Designing a minibinder against an ASCH domain-containing protein

The site on this ASCH domain-containing protein mixes chemistries that ask for different partners. Aromatic and methionine side chains lie close to arginines, glutamates and loop backbone, so a binder has to cover nonpolar surface while accommodating the charges and hydrogen-bonding groups around it. All structures and binding changes here come from a prediction model's assessment of each variant, not from measurement.

Target sequence: MKTLSIRQPWAWLIIHGGKDIENRTWLTKFRGRLLVHASKGMTKQEYAFAAEFAQSIGVTVPPAAELLRGGVIGEVEVVDSVEQHCSPWYMAGCKAIVLRDPRPLPFFSINGRLGLFDCPYPMTPNKETPTQ

Starting binder sequence: QSYEEEFVRKVLNFFSKIFDIKPNESLSQKLEKAFEESEGDGEKFSKRVVSIFRKEAPLRKFTSPDENEDAFREAIQYVQFRYRKLLRALR

The binder is a helical protein of 91 residues. Its fourth helix makes most of the contacts, running from the target's Arg7 and Asn23 past Trp10, Met91 and Phe49 to Glu52. Helix 1 meets the target's Gln45, Glu46 and Phe49, and helix 3 reaches its Gly93. Each step modifies the current lead, initially the starting design, and is compared with it. Substitutions are always in the binder.

Step 1 changes Gln29 to Asn in helix 2, and predicted affinity is essentially unchanged. Neither amide makes lasting contact with the target, so shortening the side chain has little to act on. The starting design remains the current lead.

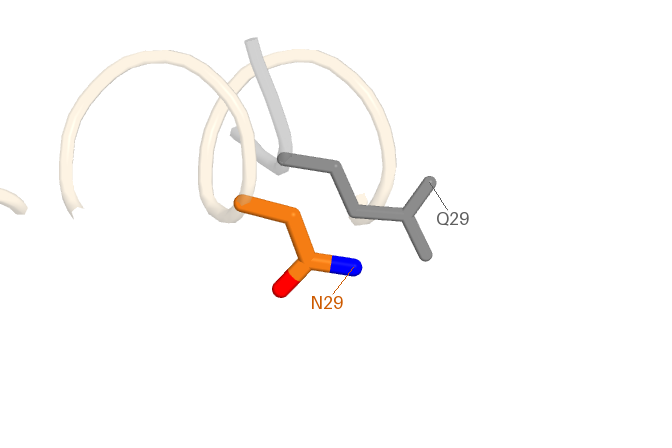
Gln29 to Asn, with the old side chain gray and the new one orange; target residues, blue in these close-ups, are too distant to appear here. Here and below, any dashes link polar atoms that lie close in one sampled model; the text goes by what most predictions agree on, which may be fewer bonds.

Step 2 pairs Ile76 to Phe with Tyr78 to Arg, both in helix 4. The variant is strongly disfavored by the calculation and is dropped. Ile76 normally rests against the target's Met91 and Tyr78 against its Phe49, but the model cannot place the altered binder reliably. Extra bulk beside the methionine or a charge beside the aromatic ring could be responsible.

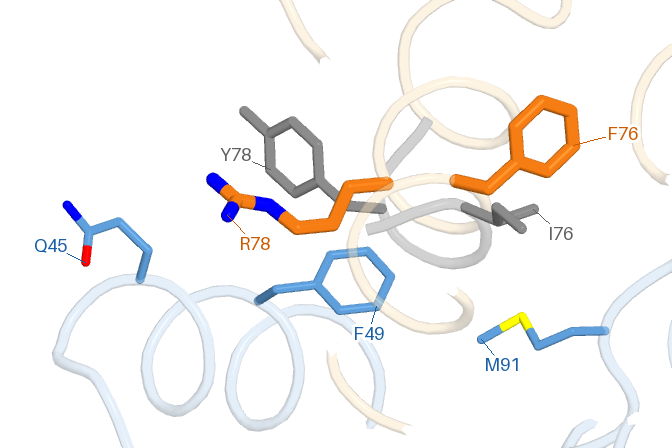
Ile76 to Phe and Tyr78 to Arg, with target Gln45, Phe49 and Met91.

In step 3, Gln77 to Met in helix 4 makes the modelled interaction stronger. Both side chains lie against the target's Trp10, Phe49 and Met91. Since the neighbors stay the same, the likely explanation is chemical: a flexible, nonpolar thioether suits this greasy patch better than an amide, which is costly to take out of water. The Met77 variant becomes the current lead.

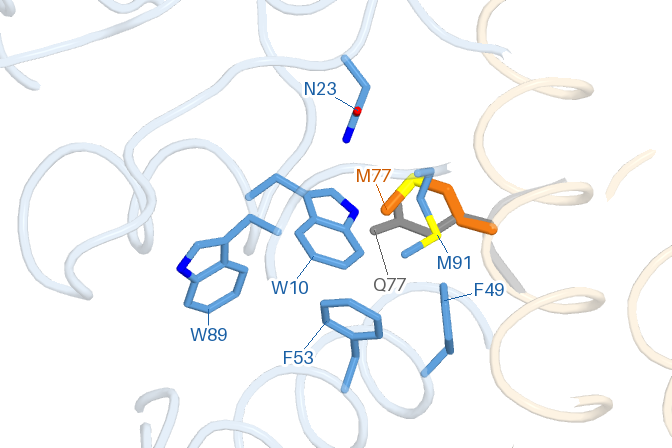
Gln77 to Met, with target residues including Trp10, Phe49, Phe53 and Met91.

Step 4 takes Arg73 to Tyr, also in helix 4, and predicted affinity is lower. The arginine donates a hydrogen bond to the backbone of target Asn23 and touches Arg24 and Cys94. Tyrosine keeps the Arg24 contact and bonds to the backbone of target Thr25 instead. The original arrangement seems to be worth more, even though it puts two positive charges close together, and Arg73 stays.

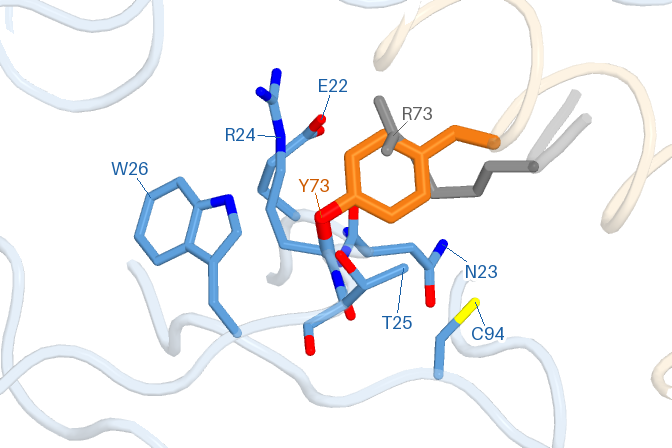
Arg73 to Tyr, with target residues including Asn23, Arg24, Thr25 and Cys94.

Step 5 combines Arg73 to Glu, Tyr78 to Ala and Phe81 to Met along helix 4. This binder is much less likely to bind, by the model, and is set aside. No dependable bound arrangement emerges. The substitutions remove the donor to the target's Asn23 backbone and two rings that meet its Phe49, and their separate costs cannot be told apart.

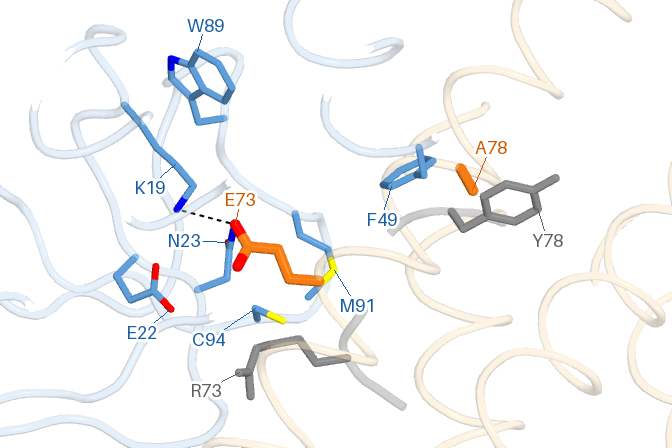
Arg73 to Glu and Tyr78 to Ala, with target residues including Glu22, Asn23 and Phe49.

With Lys85 to Phe in step 6, the modelled interface deteriorates. The lysine, late in helix 4, forms a salt bridge with target Glu52, whereas phenylalanine finds no stable partner. An ion pair is apparently given up for nothing, so Lys85 is retained.

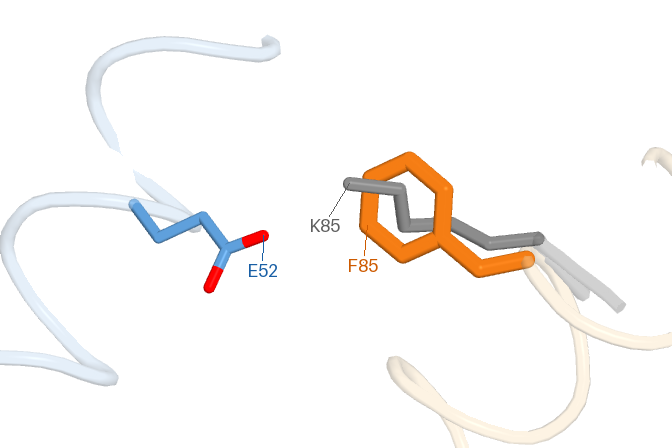
Lys85 to Phe, with target Glu52.

Step 7 changes Arg82 to Ala, one helical turn earlier, and predicted affinity falls sharply. Arg82 also forms a salt bridge with target Glu52, and without it the binder's placement becomes uncertain. Because this is a lone substitution, it points directly to the arginine, which seems to matter more than Lys85. The current lead keeps both.

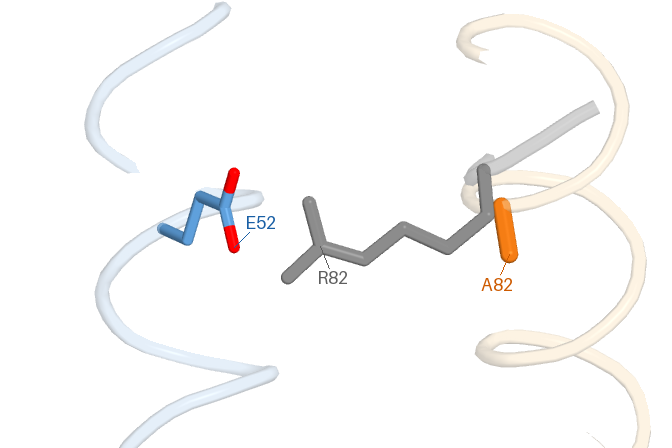
Arg82 to Ala, with target Glu52.

Step 8 joins Gly42 to Leu in helix 3 with Glu67 to Asp in helix 4, and the pair is favored by the calculation. Glycine has no persistent target contact, while leucine just grazes target Ala92. Neither acid at position 67 engages the target steadily in this variant or its parent. Such small contact changes do little to explain the gain or assign it. Both substitutions enter the current lead.

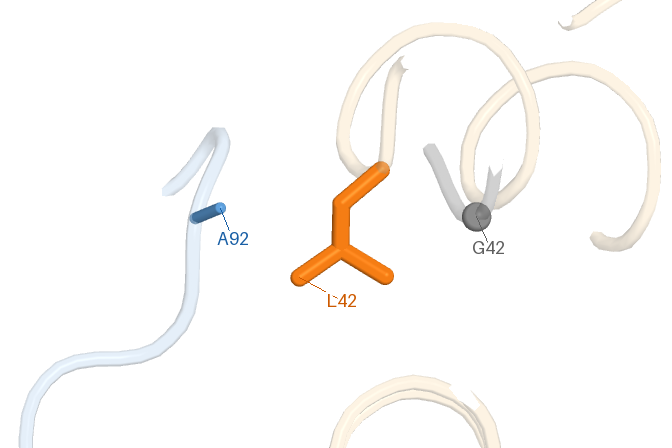
Gly42 to Leu, with target Ala92.

Step 9 introduces Leu42 to Asp in helix 3 with Asp66 to Asn and Glu74 to Arg in helix 4. The modelled interaction gets far weaker, and none is kept. Beforehand, Leu42 brushes target Ala92, Asp66 touches target Leu114, and Glu74 forms a salt bridge with target Arg7 and a hydrogen bond to Trp10. Afterward, the model finds no trustworthy placement. Repulsion between the new arginine and Arg7 is plausible, but all three substitutions alter charge.

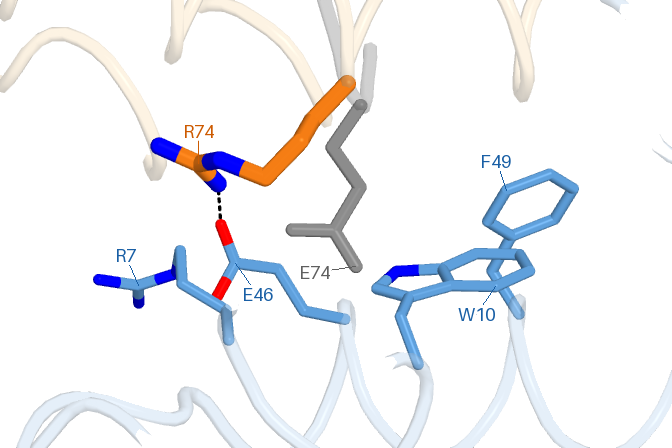
Glu74 to Arg, with target Arg7, Trp10, Glu46 and Phe49.

Step 10 brings together Lys17 to Asp in helix 1, Ser38 to Ala in helix 2 and Glu74 to Ile in helix 4. Predicted affinity is much higher, and this variant becomes the current lead. Asp17 keeps the lysine's contact with target Gln45 and adds a hydrogen bond to target Thr43. Position 38 stays clear of the target. Ile74 gives up the glutamate's polar bonds and lies against the target's Arg7, Trp10 and Phe49, while the binder's Asp67 takes over the salt bridge to Arg7.

The exchange may work because it removes an acid from beside target Glu46 and covers aromatic surface, yet leaves Arg7 with a partner. No variant isolates these substitutions, so the credit belongs to the set.

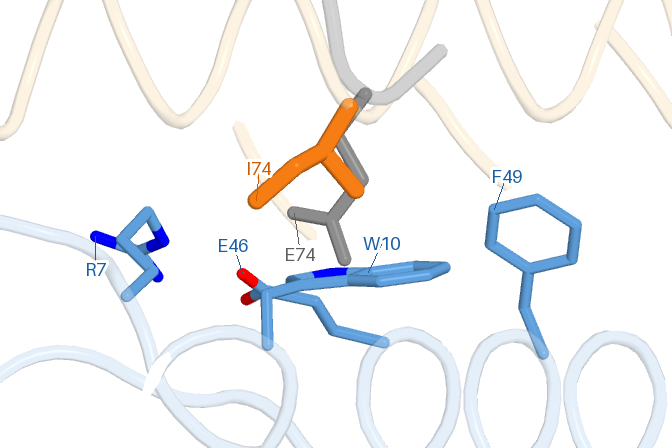
Glu74 to Ile, with target Arg7, Trp10, Glu46 and Phe49.

In step 11, Gln80 to Ala in helix 4 leaves the binder less likely to bind, by the model. Glutamine hydrogen-bonds to the backbone of target Ala92, which a methyl group cannot do. The binder's Leu42 also loses touch with Ala92, suggesting that the glutamine helps hold this loop against the binder. Gln80 stays.

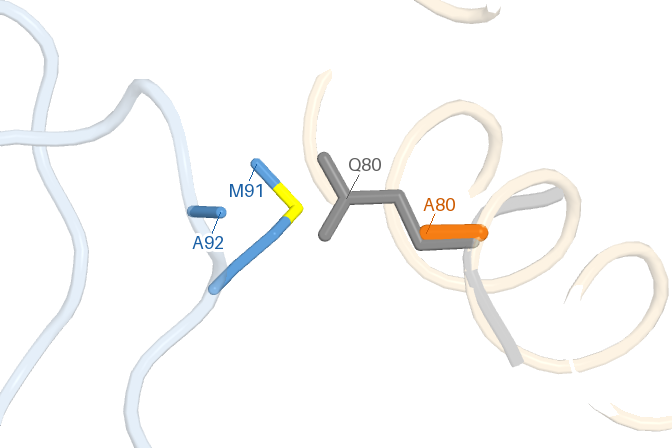
Gln80 to Ala, with target Met91 and Ala92.

Step 12 makes two substitutions in helix 4, Ile74 to Val and Phe81 to Val, and the modelled interface deteriorates greatly. Val74 keeps target Trp10 and meets Glu46 but no longer reaches Arg7 or Phe49. Val81 keeps target Phe49 and Phe53 but loses Glu52. Both remain hydrophobic, so reduced size is a likely cause, though either could dominate. The larger residues are retained.

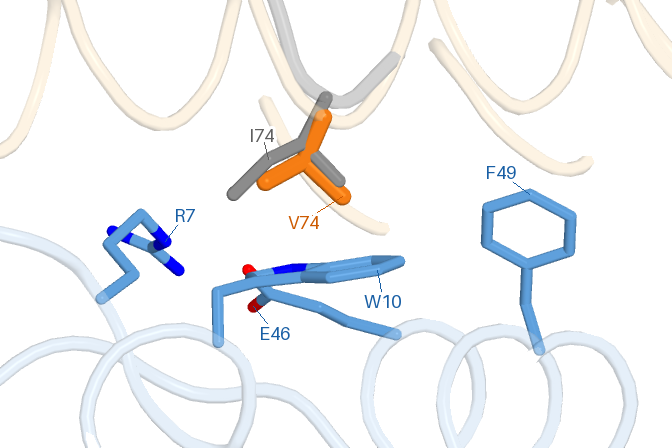
Ile74 to Val, with target Arg7, Trp10, Glu46 and Phe49.

Step 13 couples Ile18 to Leu in helix 1 with Arg73 to Ala in helix 4. Predicted affinity is far lower, and the current lead stands. Leucine touches target Glu46 just as isoleucine does. Alanine lies against target Asn23 but loses the backbone hydrogen bond and the Arg24 contact, and the binder's Ile76 slips from target Met91 to Cys94. This agrees with step 4, although a cost from Leu18 cannot be excluded.

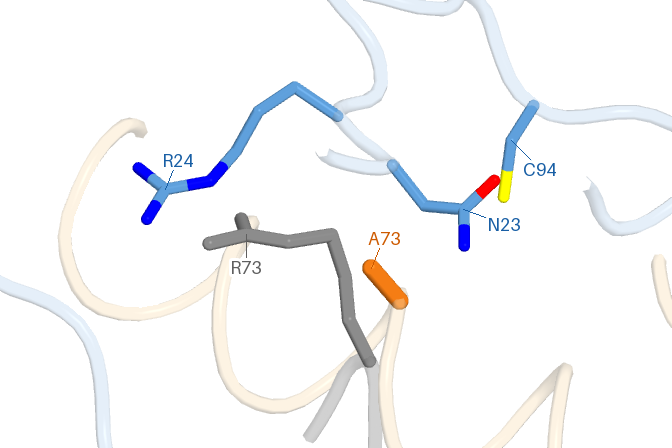
Arg73 to Ala, with target Asn23, Arg24 and Cys94.

Step 14 changes Glu43 to Ile in helix 3, and the modelled interaction holds about level. The contact moves from target Gly93 to its neighbor Ala92. This edge position appears to accept either a charged or a nonpolar side chain, and the current lead keeps Glu43.

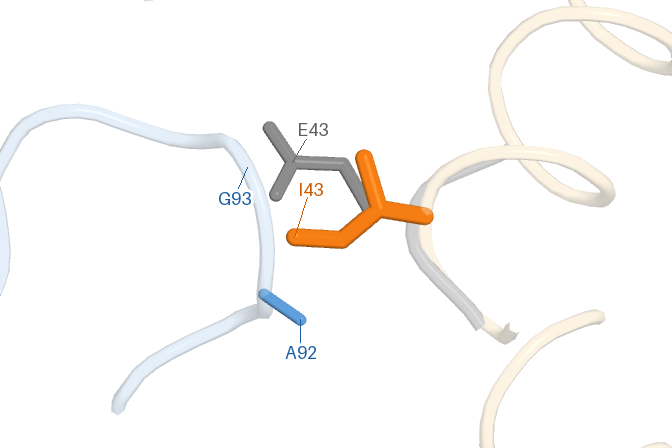
Glu43 to Ile, with target Ala92 and Gly93.

Step 15 combines Asp67 to Thr with Gln80 to Ala in helix 4, a pairing heavily disfavored by the calculation. Threonine loses the salt bridge to target Arg7, and alanine touches target Met91 in place of bonding to Ala92. The binder shifts, and its Asp17 parts from target Thr43. The drop exceeds that from Ala80 alone, suggesting that Asp67 now contributes. Neither substitution is kept.

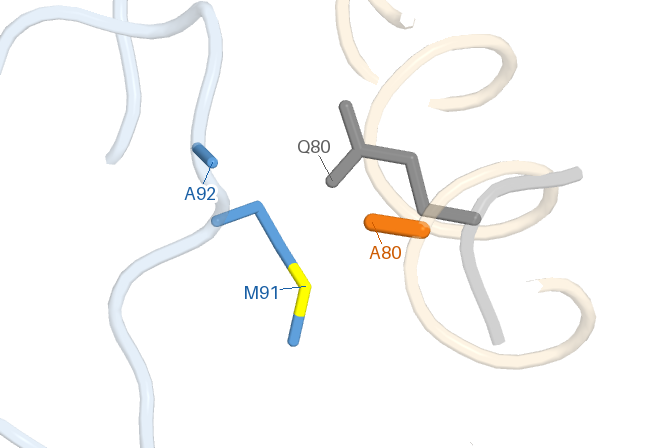
Gln80 to Ala, with target Met91 and Ala92.

Step 16 makes Ile18 to Gln in helix 1 with Asp66 to Phe and Arg73 to Tyr in helix 4. The modelled interaction weakens greatly, and the variant is discarded. Gln18 only skims the target's Thr43 and Glu46, where isoleucine sits against Glu46. Phe66 trades target Leu114 for Ser5, Ser39 and Arg113. Tyr73 touches target Asn23 without bonding to it, and the binder's Asp70 loses its hydrogen bond to the target's Arg7 backbone. The new contacts apparently fail to make up for these losses.

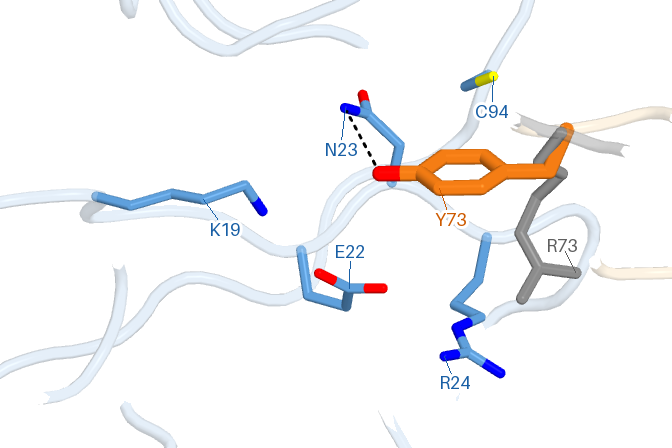
Arg73 to Tyr, with target residues including Glu22, Asn23, Arg24 and Cys94.

Step 17 pairs Asp67 to Ser with Tyr78 to Phe in helix 4, and the binder is far less likely to bind, by the model. Phe78 preserves the contact with target Phe49, but serine loses the salt bridge to target Arg7. As in step 15, the missing charge is a reasonable suspect, though the tyrosine hydroxyl may matter too. The current lead is unchanged.

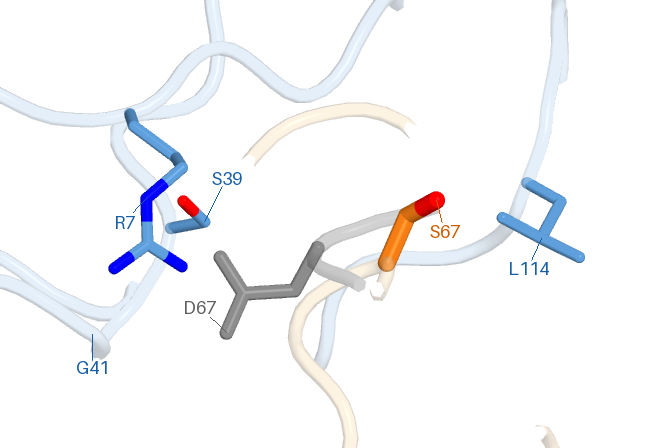
Asp67 to Ser, with target Arg7, Ser39, Gly41 and Leu114.

The best design overall comes from step 10 and carries Lys17 to Asp, Ser38 to Ala, Gly42 to Leu, Glu67 to Asp, Glu74 to Ile and Gln77 to Met. Its interface is confidently modelled, and its predicted affinity is far above that of the starting design.

Final binder sequence: QSYEEEFVRKVLNFFSDIFDIKPNESLSQKLEKAFEEAEGDLEKFSKRVVSIFRKEAPLRKFTSPDDNEDAFRIAIMYVQFRYRKLLRALR

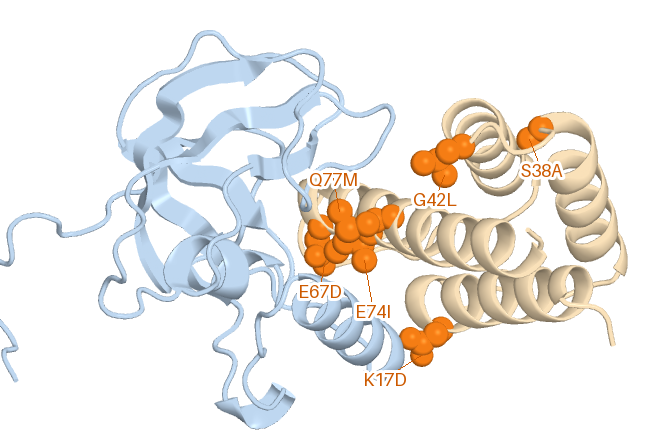
The final complex, with the target pale blue, the binder pale orange and the side chains that differ from the start as orange spheres.

Against this target, the predictions favor a binder helix with a nonpolar center and polar anchors around it. The center needs sizeable hydrophobic side chains: Ile74, Met77 and Phe81 cover the target's Trp10, Phe49, Phe53 and Met91, flanked by Ile76 and Tyr78. Only Met77 is supported by a lone substitution. At one end, the binder's Arg82 and Lys85 supply positive charge to target Glu52, and at the other its Asp67 supplies negative charge to target Arg7. The binder's Arg73 and Gln80 provide long hydrogen-bonding side chains that reach the target backbone at Asn23 and Ala92. Its Asp17 and Leu42 add peripheral contacts of uncertain individual value, while positions 29 and 43 tolerate the substitutions tried.

The calculations disfavor removing either positive charge near target Glu52 or giving up the backbone hydrogen bonds from binder positions 73 and 80. With less certainty, since the evidence comes from combined substitutions, they also argue against neutralizing binder position 67, shrinking positions 74 and 81, or putting arginine at 74 or 78.